Mutations in a minibinder directed at a SAM-dependent methyltransferase

The target was a SAM-dependent methyltransferase from Actinomycetes, or possibly one domain of it. Its site comprised a largely hydrophobic sheet surface, including V18, M20, Y50 and V134, and the neighbouring loops and helices. All structures and binding outcomes here were predicted by a computer model, not measured.

Target sequence: ILGHPEITGHLDLDQPLVLMQIGTLHHVADEEDPVGIMRAYIDALPSGSYVAITHFWDPDTENPELSRKAKELEAKVREAGMGSGFWRKRAQIEEMFGGLELLEPGLVELDDWWPAGPRTRDPWPEEHLMLGGVAVKR

Starting binder: MSKRTRKQLDFIKFSFSLYFKQFREAKDAFRDEDDDDDDEDVAMALILFLLLMSDDDDDEEYEFPDGAKVKIFGGGTFLAQFR

This is the structural model for those sequences.
Amino acid sequence: ILGHPEITGHLDLDQPLVLMQIGTLHHVADEEDPVGIMRAYIDALPSGSYVAITHFWDPDTENPELSRKAKELEAKVREAGMGSGFWRKRAQIEEMFGGLELLEPGLVELDDWWPAGPRTRDPWPEEHLMLGGVAVKR
Amino acid sequence: MSKRTRKQLDFIKFSFSLYFKQFREAKDAFRDEDDDDDDEDVAMALILFLLLMSDDDDDEEYEFPDGAKVKIFGGGTFLAQFR
């Protein structure tokens, strides 16, 4: 995949890259093997590269009330025939980093990644249902 | 921490923040929950918005003087490279 001529024509694959999966993997079903897809990407990255992922989050037992909301949203997408949205548990999202160690602060809500953010509006419950994380390949 | 490493981490944090902001703006566009609309309409609009933003962001320009480059793929996966 990363050996594609179009990629090598504009990027230097011998130098570190940032692989960004922003708003993408949560549309990939389990049978499409998102963990396997990420392992393939990570295997092809040079040392020093970063992997950044956002994903819809089902808090499960970490927050049962929000988990109920996540399950409701997921069910509604399926009822509407749009079965491409998956809210996953933290451990499932962590597996997508292919065994790489997450950098501080780990896998946390997207609202927490810009701590100097200027907005003070109260968040809706759905704003808590997305996580982001960053890992580095040594 | 090297300057390149800081740039890469700042770019990642900015990208997370930008995506989150767009999600909030899309939800605000459909936020009138006092309407006759039900939760299905909100979920549909959210999913369509996130799918469209993910599929349609081919024109992101990186005009950093230091030669930073971005390549975006059809699923929305993208690679960035900094000097």
């Amino acid at each position: 995949i990363l050996g594609h001529p179009e990629i090598t024509g504009h990027l230097d694959l011998d130098q570190p890259l940032v692989l960004m999966q922003i708003g993408t993997l949560h549309h990939v079903a389990d049978e499409e093997d998102p963990v396997g897809i990420m392992r393939a990407y990570i295997d092809a990255l040079p040392s020093g590269s970063y992997v950044a992922i956002t994903h819809f989050w089902d808090p499960d037992t970490e927050n049962p009330e929000l988990s109920r909301k996540a399950k409701e949203l997921e069910a509604k997408v399926r009822e509407a025939g749009m079965g491409s949205g998956f809210w996953r548990k933290r451990a499932q999202i962590e597996e997508m980093f292919g065994g790489l160690e997450l950098l501080e602060p780990g896998l946390v809500e997207l609202d927490d990644w810009w701590p100097a953010g200027p907005r003070t509006r109260d968040p809706w419950p759905e704003e808590h249902l997305m996580l982001g994380g960053v890992a580095v390949k040594r | 921490m090297s300057k390149r490493t800081r740039k890469q981490l700042d770019f990642i944090k900015f990208s997370f923040s930008l995506y989150f902001k767009q999600f909030r703006e899309a939800k605000d566009a459909f936020r009138d929950e006092d309407d006759d609309d039900d939760d299905e309409d909100v979920a549909m609009a959210l999913i369509l918005f996130l799918l469209l933003m993910s599929d349609d962001d081919d024109d992101e320009e990186y005009e950093f003087p230091d030669g930073a480059k971005v390549k975006i793929f059809g699923g929305g996966t993208f690679l960035a490279q900094f000097r």

The 83-residue binder laid helix 1 across the sheet, set helix 2 against target F56, V77 and M82, and paired strand 3 with the backbone of target V18 and M20. Each mutant was made from, and compared with, the incumbent, the best design at that point. Mutated positions always belong to the binder.

1. The first mutant combined L to F at position 9, F to Y at position 14, F to W at position 23 and F to R at position 82, and was predicted to be a far worse binder. In helix 1, L9 had rested on target Y50 and F23 on target E127 and M130, while F14 grazed target W114. Loop residue F82 had met target V18. Crowding by larger rings was possible, but no reliable complex emerged to show the cause.

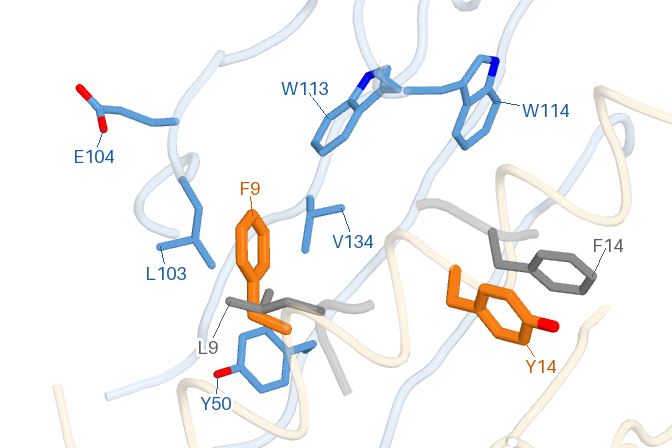
L to F at position 9 and F to Y at position 14, with old side chains gray, new ones orange and target residues, including Y50, W114 and V134, blue. The close-ups each come from a single predicted structure, whose polar contacts are dashed; the text follows the consensus of the predictions, so the two can differ.

2. With R to V at position 4, the mutant was expected to bind more weakly. This helix 1 arginine had brushed target Q15 and P16, whereas valine made no lasting contact, suggesting that reach or polarity mattered. Elsewhere, binder F82 left target V18, and binder E61 approached the like-charged target E6.

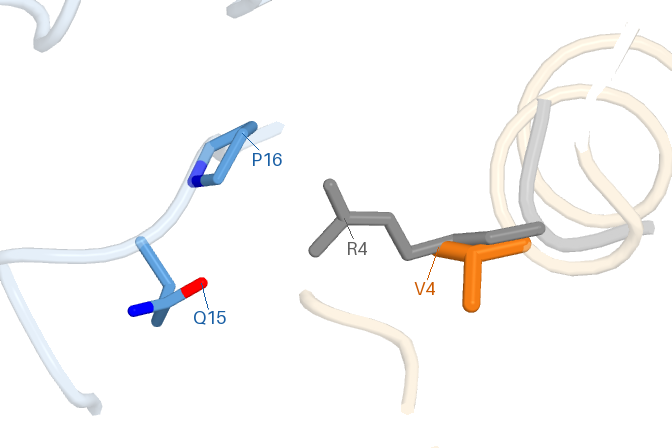
R to V at position 4, beside target Q15 and P16.

3. Introduced together, L to T at position 51, T to I at position 77, Q to V at position 81 and F to W at position 82 produced a large loss in predicted binding. In strand 3, T77 had hydrogen-bonded to target Q21, and Q81 to the backbone of target D12, Q15 and P16. Aliphatic side chains cannot make those bonds. However, the mutant could not be placed with confidence, and replacing L51 and F82, which had touched target H27 and V18, may also have mattered.

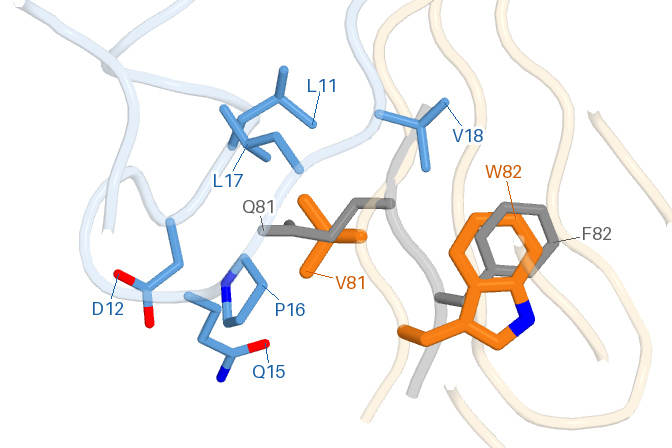
Q to V at position 81 and F to W at position 82, near target D12, Q15, P16 and V18.

4. The pairing of R to E at position 4 with K to A at position 21 was computed to be strongly destabilizing for binding. Of these helix 1 residues, R4 had only skimmed target Q15 and P16, and K21 had no regular partner. Both mutations made the binder more negative, but these sparse contacts did not explain the loss, and no dependable pose was obtained.

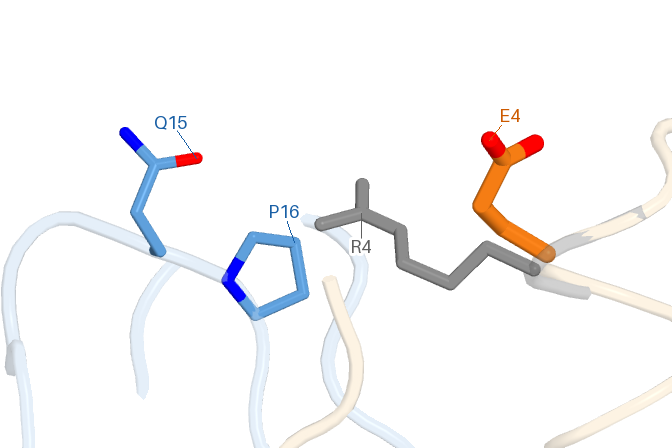
R to E at position 4, beside target Q15 and P16.

5. The effect of L to Y at position 51 with F to L at position 82 was to reduce modelled binding. Position 51, in helix 2, exchanged target H27 for M82, and the smaller residue at 82 lost target V18. Either change could have been responsible.

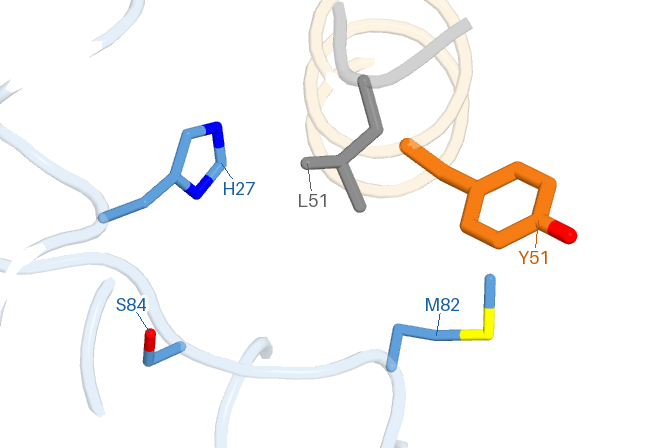
L to Y at position 51, with target H27, M82 and S84.

6. The mutant carrying R to Y at position 31 and D to I at position 39 was predicted to be a better binder. In helix 2, D39 had sat near the similarly negative target E72; isoleucine instead packed against target E72, L73 and K76. Loop position 31 made no stable contact before or after, so trading repulsion for nonpolar packing was the likelier explanation, though it was not isolated. Both mutations were carried forward.

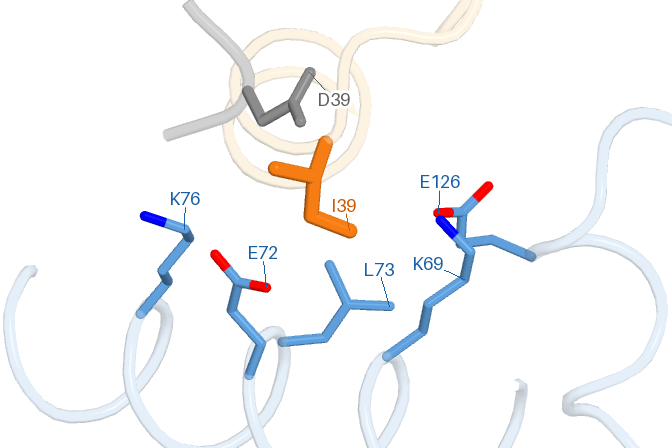
D to I at position 39, with the old binder overlaid on the new pose near target E72, L73 and K76.

7. With V to M at position 42 and Q to L at position 81, the mutant was expected to bind far more weakly. V42, in helix 2, had nestled among target L73, W124 and E126, where methionine may have been too long. Leucine could not reproduce the hydrogen bonds from the Q81 side chain to the target backbone. Without a credible pose, both explanations remained tentative.

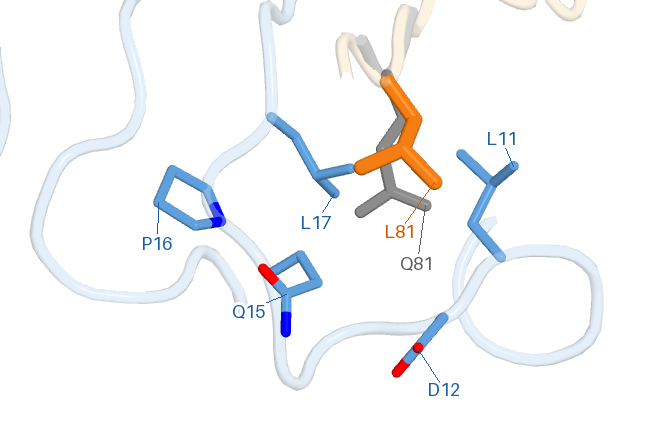
Q to L at position 81, with target D12, Q15, P16 and L17.

8. Introduced into the incumbent, R to A at position 4 and L to M at position 9 produced a loss in predicted binding. Alanine gave up the arginine's contact with target P16, while methionine kept target Y50 and added V134. The result was consistent with mutant 2 in favouring arginine, although a cost from methionine could not be excluded.

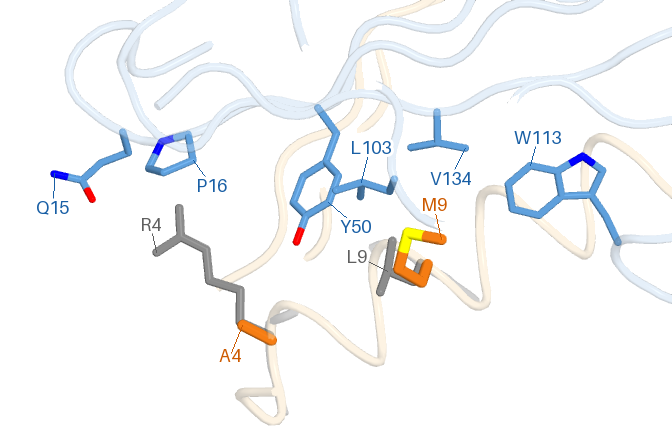
L to M at position 9 and R to A at position 4, with target Q15, P16, Y50 and V134.

9. On its own, F to I at position 78 was computed to be stabilizing for binding. This strand 3 residue retained its backbone hydrogen bond and packing with target M20 but lost target I22. Binder S15 gained contact with target M20, and binder K13 with target W113. A β-branched side chain suits a strand, and its smaller size may have let helix 1 settle closer. The mutant became the incumbent.

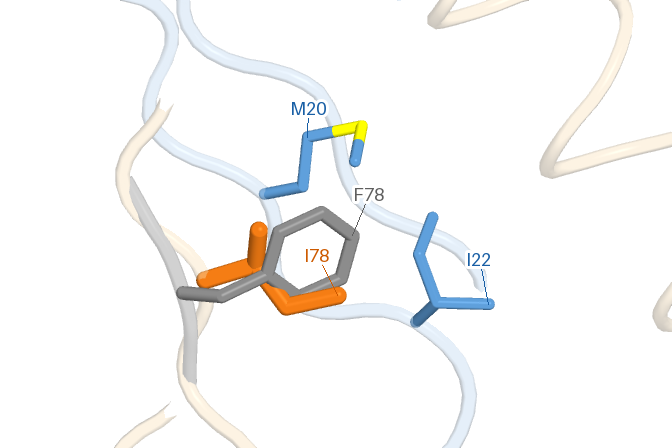
F to I at position 78, against target M20 and I22.

10. Together, K to R at position 13 and V to I at position 42 did essentially nothing to modelled binding. In helix 1, arginine kept target W114 but lost W113, while isoleucine met target L73 and E126 just as valine had. A salt bridge also formed between binder R24 and target E127, without net benefit. Neither mutation was kept.

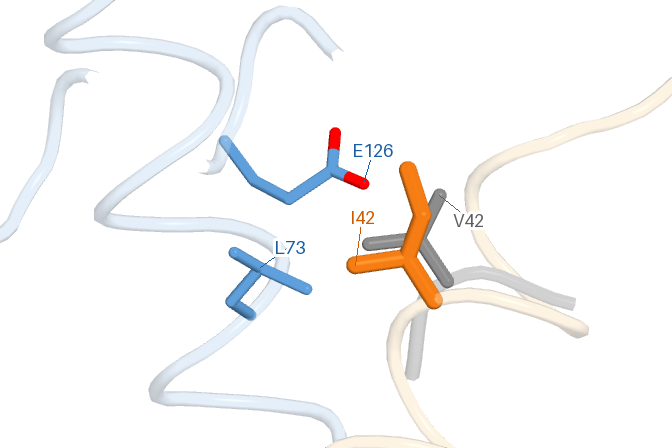
V to I at position 42, with target L73 and E126.

11. Combining K to R at position 13 with I to V at position 47 was predicted to be a neutral change. Arginine again touched only target W114. In helix 2, valine met target V77 and M82 as well as the A80 that isoleucine had touched, so broader contact did not ensure improvement. The incumbent stood.

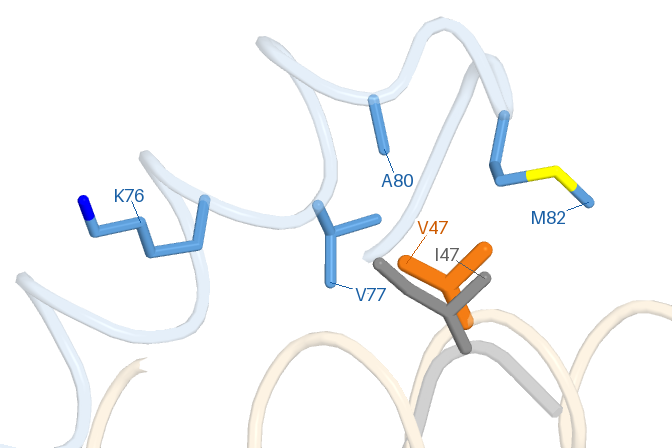
I to V at position 47, with target V77, A80 and M82.

12. With K to L at position 27 and L to M at position 50, the mutant was expected to bind more strongly. In helix 1, leucine kept target W124 and added E126 and E127. In helix 2, methionine kept target H27 and F56 but lost V77. Binder D28 and Y31 gained hydrogen bonds to target W124 and E126, respectively, suggesting a closer fit at the end of helix 1. The contributions were not separated, and both mutations were retained.

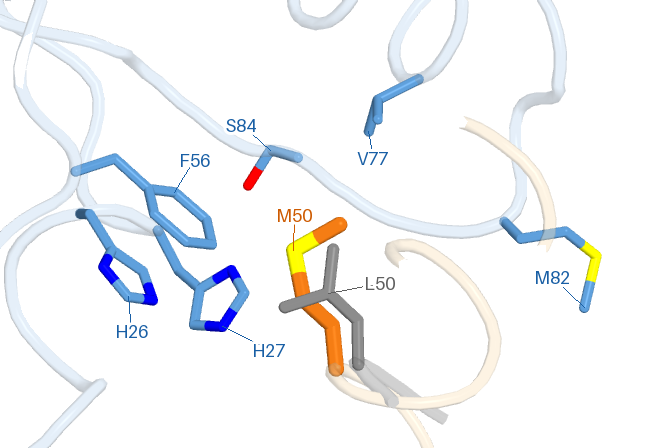
L to M at position 50, with target H27, F56 and V77.

13. Introduced alone, K to R at position 13 produced no net change in predicted binding. Arginine reached target W114, where the incumbent's lysine had no persistent contact, but binder L27 lost target E127. The two basic residues appeared interchangeable, and lysine stayed.

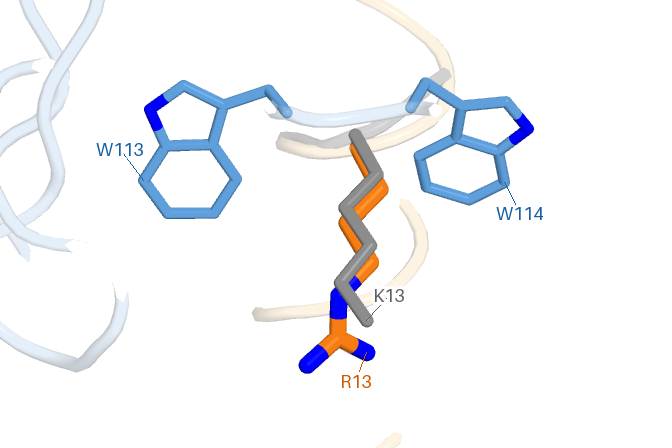
K to R at position 13, beside target W113 and W114.

14. The combination of F to L at position 11, Y to F at position 19, L to E at position 51 and E to K at position 61 was computed to be destabilizing for binding. In helix 1, position 11 still met target M20, and position 19 kept target I22, G23 and M130 while adding L110. Position 51 lost its light touch on target M82, and position 61, in strand 1, left target H10. No single cause could be assigned.

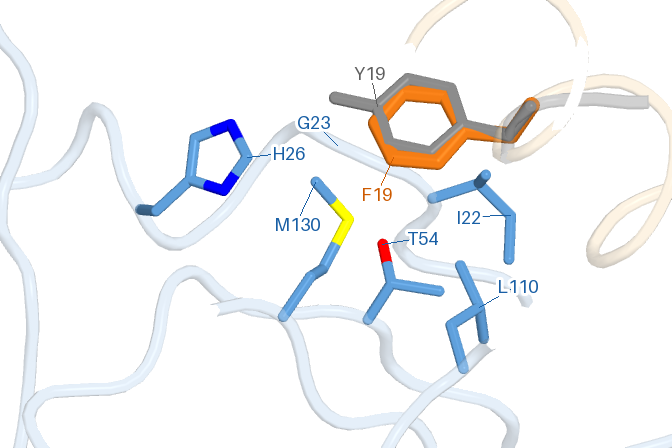
Y to F at position 19, with target I22, G23, L110 and M130.

15. The effect of Q to M at position 8 with F to R at position 20 on modelled binding was negligible. In helix 1, methionine added target P16 to the existing V18 and Y50. Arginine kept target L110 and D111, lost E127, and hydrogen-bonded to the backbone of target L110 and W113. Binder F16 meanwhile lost target I53 and G133, so gains and losses may have cancelled. The mutant was not adopted.

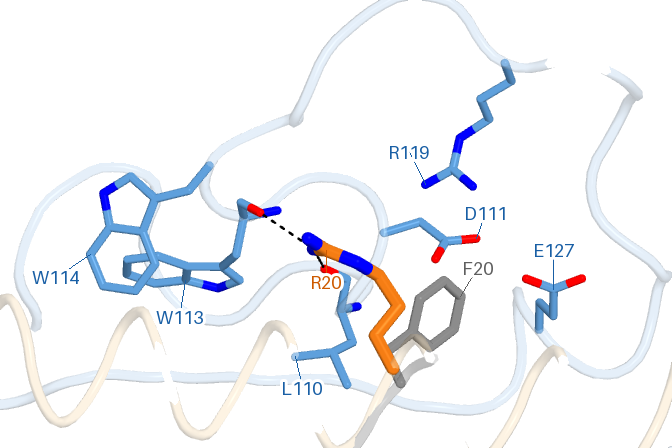
F to R at position 20, with target L110, D111, W113 and E127.

16. The mutant bearing Q to M at position 8, L to I at position 46, I to V at position 47 and L to R at position 51 was predicted to be a better binder. Methionine again reached target P16. In helix 2, I46 added target V77 to L73 and W87, V47 preserved contact with target V77 and M82, and R51 lay against M82, which leucine had only grazed. Improved nonpolar packing was a plausible collective explanation, and all four mutations were carried forward.

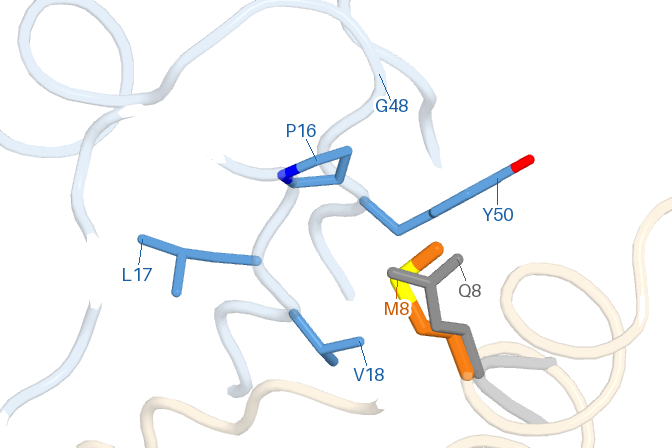
Q to M at position 8, with target P16, V18 and Y50.

17. With E to L at position 61, the mutant was expected to bind about as well as the incumbent. Leucine touched target H10, which the glutamate no longer engaged, and binder K69 gained target L11. These contacts apparently added little, and the mutation was not kept.

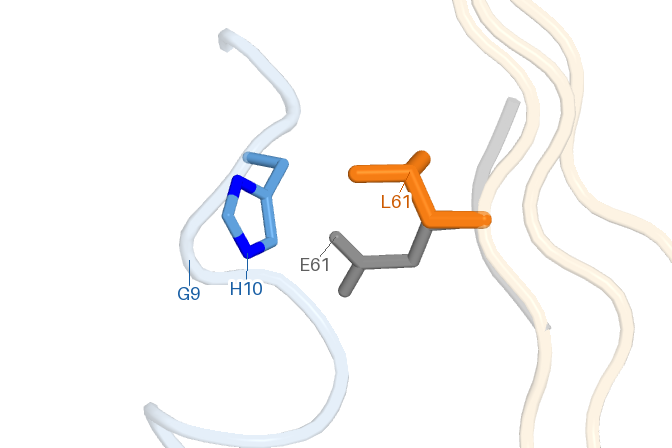
E to L at position 61, beside target G9 and H10.

18. Introduced into the incumbent, Y to A at position 19 produced a loss in predicted binding. Tyrosine had packed against target I22, G23 and M130, whereas alanine scarcely reached I22. Removing the ring probably left a gap in the interface. Binder D28 also came near the like-charged target E127.

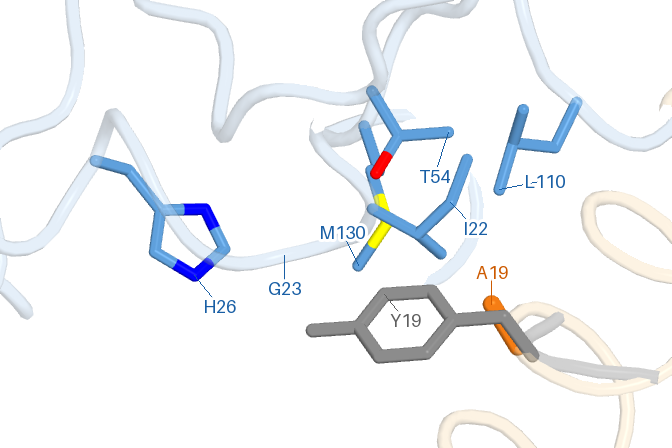
Y to A at position 19, with target I22, G23 and M130.

The best design was mutant 16, which had a confidently modelled interface and was predicted to bind far better than the start. It differed from the start in carrying M8, L27, Y31, I39, I46, V47, M50, R51 and I78.

Final binder: MSKRTRKMLDFIKFSFSLYFKQFREALDAFYDEDDDDDIEDVAMAIVLFMRLMSDDDDDEEYEFPDGAKVKIFGGGTILAQFR

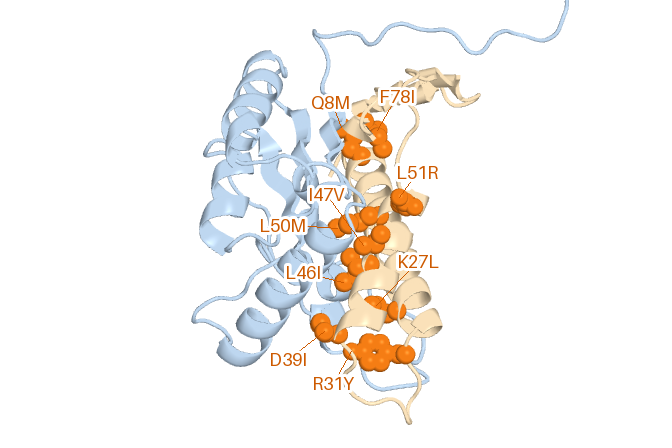
The final complex, with the target pale blue, the binder pale orange and side chains that differ from the start as orange spheres.

Overall, the predictions favoured a hydrophobic, aromatic face on binder helix 1. I12 and F16 sat on the target sheet around A52 and V134, although neither was mutated. Position 19 preferred a ring to a small side chain against target I22 and M130, and position 13 accepted lysine or arginine. Along strand 3, the favoured arrangement was backbone pairing with target V18 and M20, isoleucine rather than phenylalanine at 78, and hydrogen-bonding side chains at 77 and 81, the latter inferred only from combined mutations.

Also on the evidence of combined mutations, the predictions favoured nonpolar residues at binder positions 39, 46, 47 and 50, covering target F56, L73, V77, M82 and W87, and L27 with Y31 beside target W124 and E126. They argued against an acid facing target E72 and against removing the ring at binder position 19. Every mutant that replaced binder R4, L9, Q81 or F82 also fared worse, making those residues prudent to keep, although only R4 was tested alone.